Editing a nanobody against a GNAT family N-acetyltransferase

The target was a GNAT family N-acetyltransferase from Bacillota, possibly a single domain of it: MITLKEITKDNFWDCIELTVSKDQEDFVTSNAISIAQSKVQPECIPLAIYHHDIMVGFVMYCLDVDDNEYWIYRFMIDEKYQNMGYGTQALEQVIERIKEDKTHHNIFVGAHRDGEVAINLYKNFGFEFNGQIFGHEHVMVLTY

The starting binder was this nanobody: EVQLVESGGGLVQAGGSLRLSCVASGISIENKIMAWYRQPPGNERDWVATIGKIKPWYADSVKGRFTVSRDNAKNTLYLQMNSLEPEDTATYYCWDNKEDIWGQGTLVTVSS

Folding the sequences together gives this model.
């Protein structure tokens, strides 16, 4: 039901127009910036999240070359499609893709202090805060 | 009641070493994510090191000089600090992720 698709010329504009509700003052990385980042960091894999033929969100994950760990750098569901279980289904699929690499055992994500919904979603998957802080983001880790 | 008690701080000359201890009570530290932080005088509390379920992680400023470890039998978390620099002067705190609790801190002063 949820599918993850590469970013192409045919879906790029839809992807960068996805929105969340009011964001915090810190730099909220837009999907356009994330896709541009993937151009210069090819280890970053940007994907559009579809429910059937409707794009509902965006995720970007990366095998980070600096620490050799997998990170989910960006994860959002458009505000129109929130609270329909799409975030849970998408995150499940991203985690399953990362776990195909049997040589790694951790997945990292940064969560904004004010992002209670995202934090609770990550906790439900077994992510735990590990104490690291990058700016306004607190790091969570899933160890499998 | 869960408590964390840090000890082992003190005055040391640059280039020296100290070992900090954090004794936990009310919880088992085995297979738990725990961390060390430090607060330099007049500054914000900074992350130093985390001991994870399978490996530790370190802040860049301490990597190669500090080692975090645990002794499950003593229910104690350690921070071995080597090649200390004046910039390492701070109050060091132990943190438990599960209960989100902190110890009282132990002061480390590194003189030049």
């Amino acid at each position: 039901m949820i599918t993850l698709k590469e970013i192409t010329k045919d879906n790029f504009w839809d992807c960068i127009e996805l929105t969340v509700s009011k964001d915090q003052e810190d730099f909220v990385t837009s999907n356009a910036i994330s896709i541009a980042q993937s151009k210069v960091q090819p280890e970053c894999i940007p994907l559009a999240i579809y429910h059937h033929d409707i794009m509902v969100g965006f995720v970007m994950y990366c095998l980070d070359v600096d620490d050799n760990e997998y990170w989910i750098y960006r994860f959002m569901i458009d505000e129109k499609y929130q609270n329909m279980g799409y975030g849970t289904q998408a995150l499940e699929q991203v985690i399953e893709r990362i776990k195909e690499d049997k040589t790694h055992h951790n997945i990292f994500v940064g969560a904004h202090r004010d992002g209670e919904v995202a934090i609770n979603l990550y906790k439900n998957f077994g992510f735990e805060f590990n104490g690291q802080i990058f700016g306004h983001e607190h790091v969570m880790v899933l160890t499998y | 009641e869960v408590q964390l008690v840090e000890s082992g701080g003190g005055l040391v000359q640059a280039g020296g070493s100290l070992r900090l201890s954090c004794v936990a009570s009310g919880i088992s530290i085995e297979n738990k994510i725990m961390a060390w932080y430090r607060q330099p005088p007049g500054n914000e509390r900074d992350w130093v090191a985390t001991i994870g379920k399978i490996k530790p992680w370190y802040a860049d400023s301490v990597k190669g000089r500090f080692t975090v470890s645990r002794d499950n039998a003593k229910n104690t978390l350690y921070l071995q600090m080597n090649s200390l620099e004046p910039e390492d002067t701070a109050t060091y705190y132990c943190w438990d992720n599960k209960e989100d609790i902190w110890g009282q801190g132990t002061l480390v002063t590194v003189s030049s």

The site combined the target's Glu128 to Gln132 loop with nearby strand residues, including Glu69, Phe108, Val141 and Thr143. Binder residues Tyr37, Thr50 and Asn97 hydrogen-bonded to the backbone of that loop. Numbering is sequential along each chain, not an antibody scheme. All structures and binding effects here were computed, not measured, and may be mistaken. Each mutant was built on the best design so far, called the baseline.

The first mutant was I33T/T50I/K53F/N97G. Ile33 had rested against the target's Glu128 and Asn130, and Lys53 had formed a salt bridge with Glu128. Thr50 and Asn97 had bonded to the backbone of Asn130 and Phe129, respectively. Introduced together, the edits were a large setback for predicted binding, and no reliable pose emerged. Removing a charge and two polar side chains plausibly cost too much, though no single edit could be blamed.

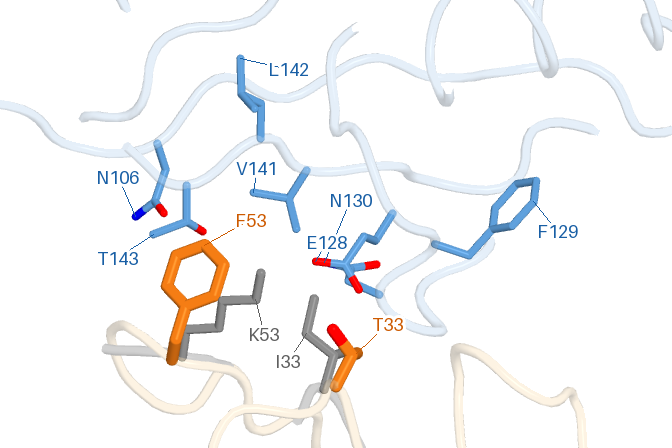
K53F and I33T overlaid on the earlier pose near target Glu128, Asn130 and Thr143, with old side chains gray, new ones orange and target residues blue. Here and below, any dashes link polar atoms that lie close in one sampled model; the text counts only contacts that most of the models share.

T50E/I54L/K55L/W95Q changed Thr50 along with Ile54, which lay against the target's His105 and Thr143, Lys55, which paired with Glu69, and Trp95, which covered Phe129 to Gly131. In this mutant, predicted recognition was far poorer than in the baseline. Its placement was uncertain, but leucine cannot form a salt bridge, and glutamine offers much less packing surface than tryptophan.

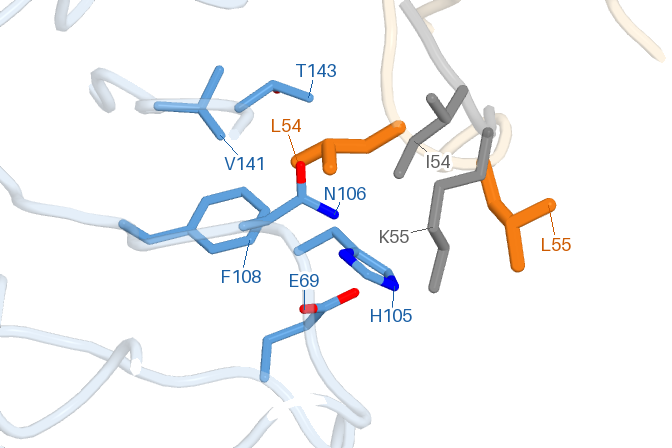
I54L and K55L overlaid on the earlier pose near target Glu69, His105 and Thr143.

A35Y/W57T/W95S/N97F replaced Trp95, Asn97 and two other binder residues. Ala35 had only grazed the target's Asn130, while Trp57 had leaned on Phe108 and Val141. The combination seemed strongly unfavorable to modelled binding and gave no dependable complex. It may have hollowed out the interface at both tryptophans while crowding it elsewhere.

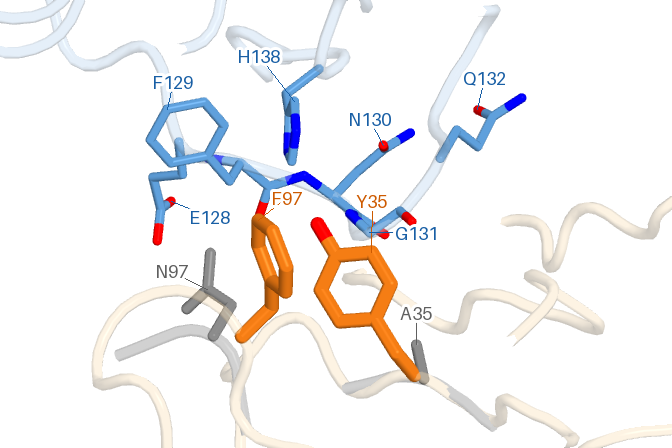
N97F and A35Y overlaid on the earlier pose near target Phe129, Asn130 and Gly131.

I33Q/I54Q/W95S/N97Y altered the two packing isoleucines and the CDR3 pair facing the target's Phe129. Applied to the baseline, it heavily disfavored binding in the prediction. The new contacts could not be trusted, although trading three hydrophobic side chains for polar ones probably weakened the packing.

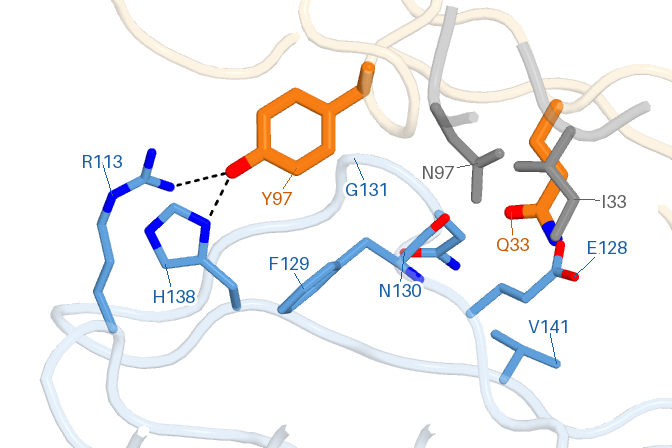
N97Y and I33Q near target Glu128, Phe129 and Asn130.

N97D changed only the CDR3 residue bonded to the backbone of the target's Phe129. Scoring it suggested much poorer binding, with no well-defined pose. Aspartate resembles asparagine in shape but lacks its side-chain hydrogen-bond donor, and its negative charge may have been unwelcome near the target's Glu128.

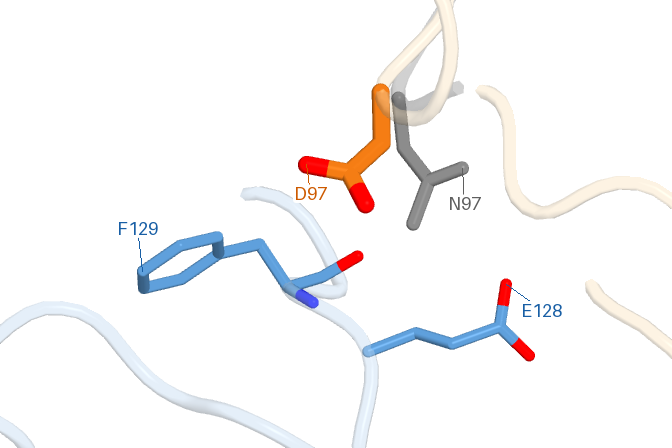
N97D overlaid on the earlier pose beside target Glu128 and Phe129.

In S28T/E30D/I54R/K98A, only Ile54 in CDR2 had made steady contact with the target, at His105 and Thr143. The set was a clear improvement for predicted binding and became the baseline. Arg54 kept both contacts and added a hydrogen bond to the backbone of the target's Tyr144, while the other three positions still made no steady contact. Arginine can pack with its long stem and donate hydrogen bonds at its tip, which offered a plausible explanation, but I54R was not tested alone.

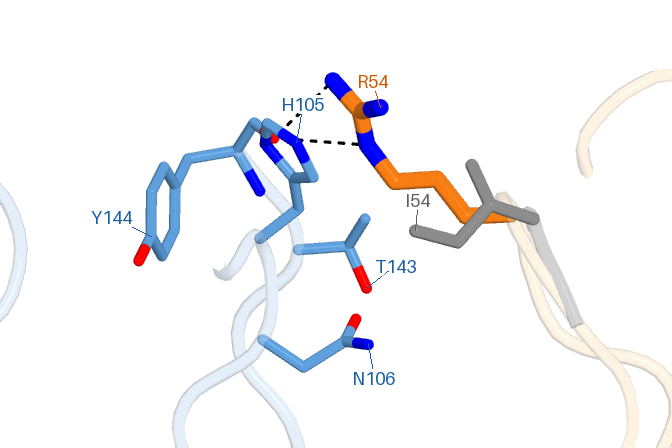
I54R with target His105, Thr143 and Tyr144.

I33L/R54S/W57F/N97S edited the new Arg54, along with Ile33 on the target's loop, Trp57 on its strands and Asn97 at Phe129. Here computed recognition fell far below that of the baseline, and the binder found no convincing position. Serine at 54 was probably too short to reach the target's Tyr144, but the four effects could not be separated.

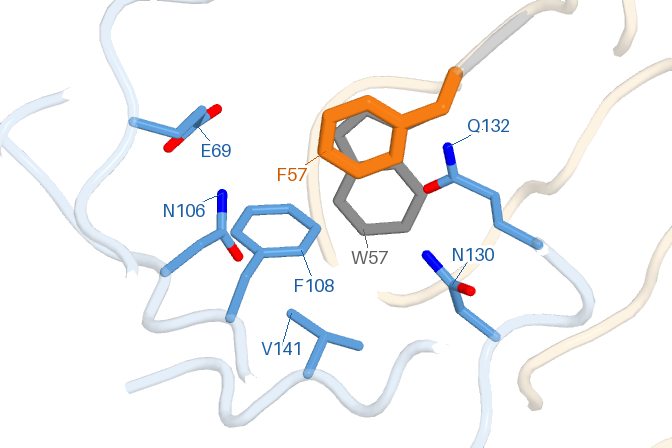
W57F overlaid on the earlier pose near target Phe108 and Val141.

W57V shrank the CDR2 side chain that lay on the target's Phe108 and Val141. This edit appeared highly unfavorable to predicted binding, leaving the arrangement of the complex in doubt. Valine is also hydrophobic, so the patch probably needed the reach and broad face of the tryptophan ring.

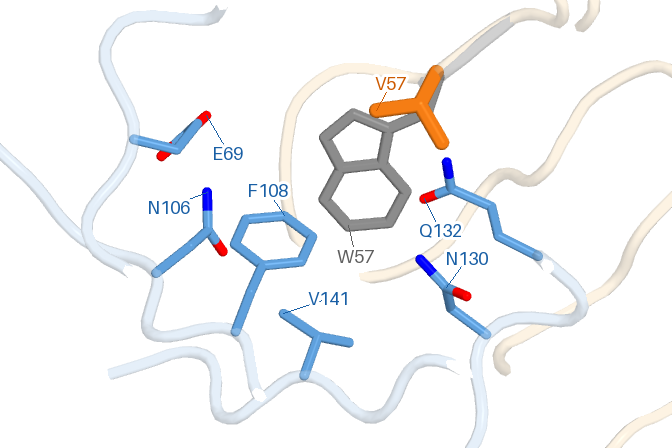
W57V overlaid on the earlier pose near target Phe108 and Val141.

I33A trimmed the CDR1 residue resting on the target's Glu128 and Asn130. Applied alone, it sharply disfavored modelled binding, and no trustworthy pose remained. Even polar target residues offer carbon surfaces to pack against, and a methyl group was probably too small to meet them.

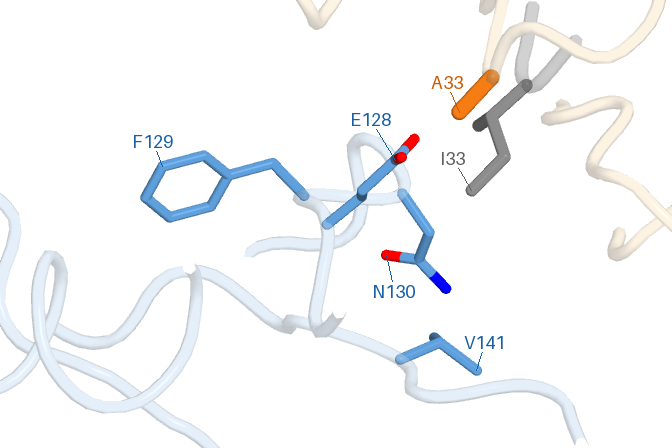
I33A near target Glu128 and Asn130.

T50V replaced the CDR2 threonine that both touched the target's Asn130 and bonded to its backbone. The calculation suggested much poorer binding and did not settle on a pose. Valine has nearly the same shape, with a methyl in place of the hydroxyl, so the lost hydrogen bond was the likeliest cause.

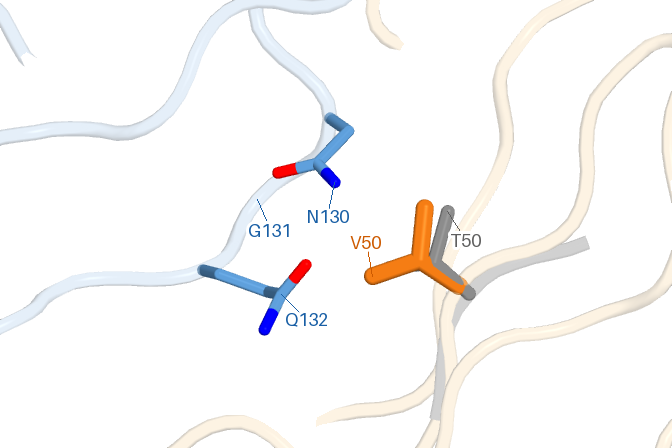
T50V overlaid on the earlier pose near target Asn130, Gly131 and Gln132.

I29V shortened a CDR1 residue that had no lasting contact with the target. It was an essentially neutral change for predicted binding and was not carried forward. Val29 also stayed clear of the target, so the missing carbon presumably mattered little.

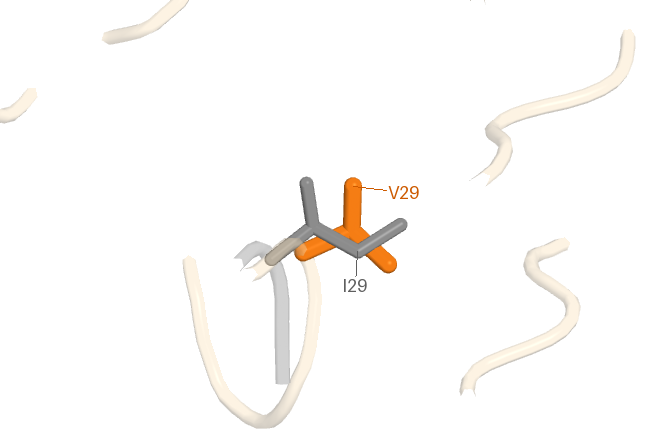
I29V, with no target residue close enough to be drawn.

W95M exchanged the CDR3 ring that spanned the target's Phe129, Asn130 and Gly131. In this mutant, recognition was predicted to be far poorer than in the baseline, and the docking was unreliable. A flexible methionine probably could not replace a wide, flat ring against the loop, where glycine leaves the backbone exposed.

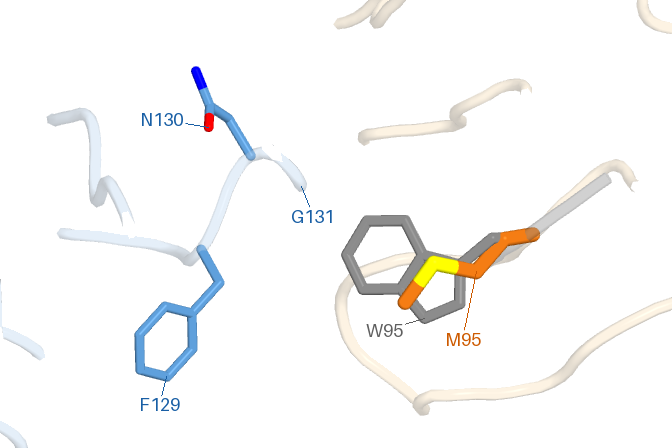
W95M overlaid on the earlier pose near target Phe129, Asn130 and Gly131.

I33L/T50Q/W57F/N97D altered the packing residues Ile33 and Trp57 and the binder's links to the backbone of Asn130 and Phe129. Together the edits seemed very unfavorable to computed binding, and no credible complex formed. N97D had already been damaging alone, so little could be learned about the other three.

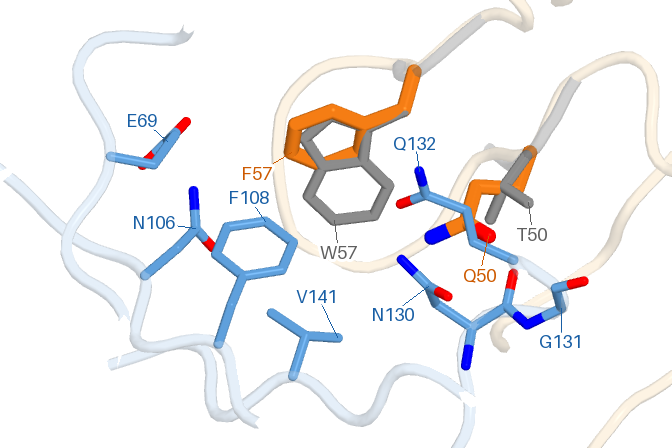
W57F and T50Q overlaid on the earlier pose near target Phe108, Asn130 and Val141.

R54Y replaced the arginine that lay along the target's His105 and Thr143 and bonded to Tyr144. Applied to the baseline, it strongly disfavored predicted binding, with no secure placement. Isoleucine had supported a pose without that bond, so the stiff ring may also have fitted poorly.

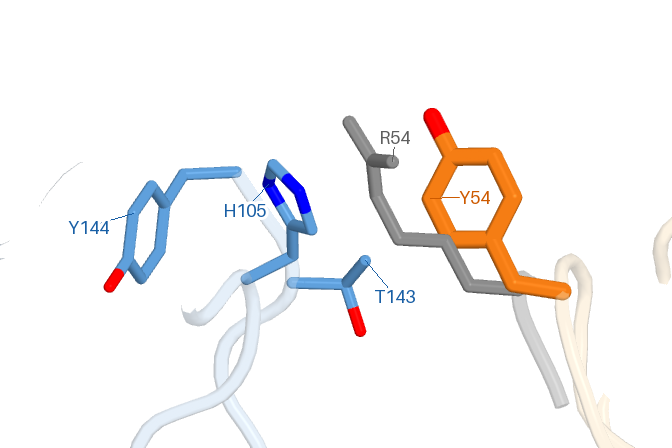
R54Y near target His105, Thr143 and Tyr144.

I33Q/K53R/R54Q/W57F changed Ile33 and Lys53, both at the target's Glu128, along with Arg54 at Tyr144 and Trp57 at Phe108. The prediction pointed to much poorer binding and left the new contacts unresolved. K53R preserved the charge, but with three other contact residues altered, its own effect remained unknown.

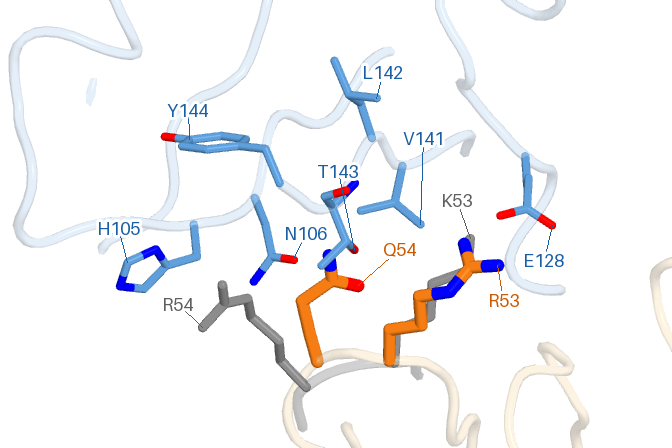
R54Q and K53R overlaid on the earlier pose near target Glu128, Thr143 and Tyr144.

N97S shortened the residue bonded to the backbone of the target's Phe129. Introduced alone, it was a large improvement for predicted binding and became the baseline. Ser97 made the same backbone bond, so the contacts did not explain the gain. A small, uncharged hydroxyl may have made that bond with less strain. The same edit had been part of I33L/R54S/W57F/N97S, where its companions apparently masked the benefit.

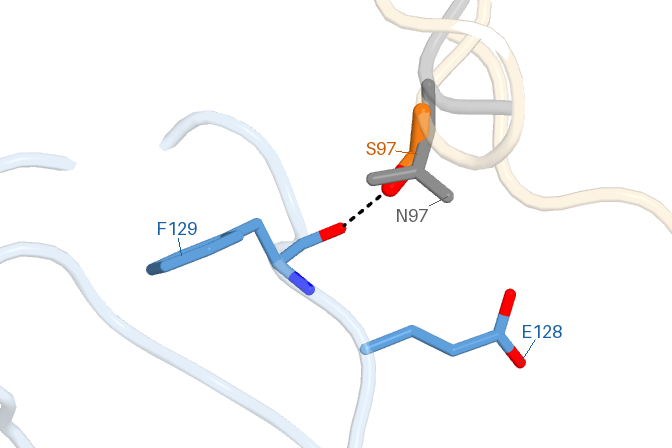
N97S beside target Glu128 and Phe129.

The best design overall carried S28T/E30D/I54R/N97S/K98A. It was predicted to bind far better than the starting nanobody, although its modelled interface was only moderately certain.

Its sequence was: EVQLVESGGGLVQAGGSLRLSCVASGITIDNKIMAWYRQPPGNERDWVATIGKRKPWYADSVKGRFTVSRDNAKNTLYLQMNSLEPEDTATYYCWDSAEDIWGQGTLVTVSS

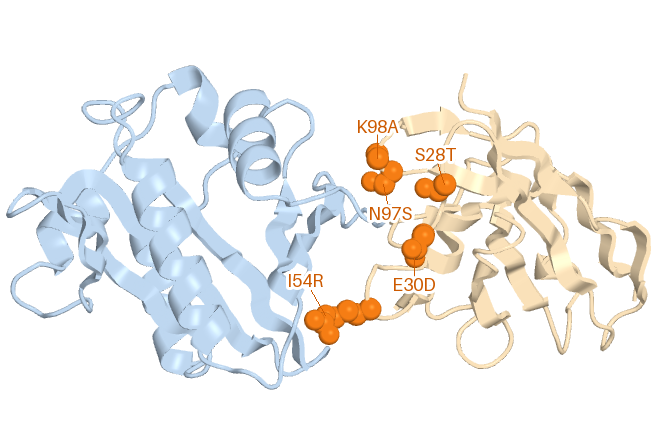
The final complex, with the target pale blue, the binder pale orange and the side chains changed from the start as orange spheres.

Overall, the predictions favored a binder that met the backbone of the target's loop with uncharged hydrogen-bonding side chains: Ser97 at Phe129, Thr50 at Asn130 and Tyr37 at Gly131. They also favored substantial packing around those bonds, with Trp95 over the loop, Trp57 on Phe108 and Val141, and Ile33 against Glu128 and Asn130. Arg54 suited the edge formed by His105, Thr143 and Tyr144. The binder's Lys53 and Lys55 paired with Glu128 and Glu69, but neither was edited alone, and the framework contacts of Tyr37 and Trp47 went untested.

The changes to avoid, by these predictions, were shrinking Ile33, Trp57 or Trp95, removing the hydroxyl at binder position 50, and placing aspartate at 97 or tyrosine at 54. Every mutant that changed several contact residues at once fared much worse in the models, which argued for editing this interface one contact at a time.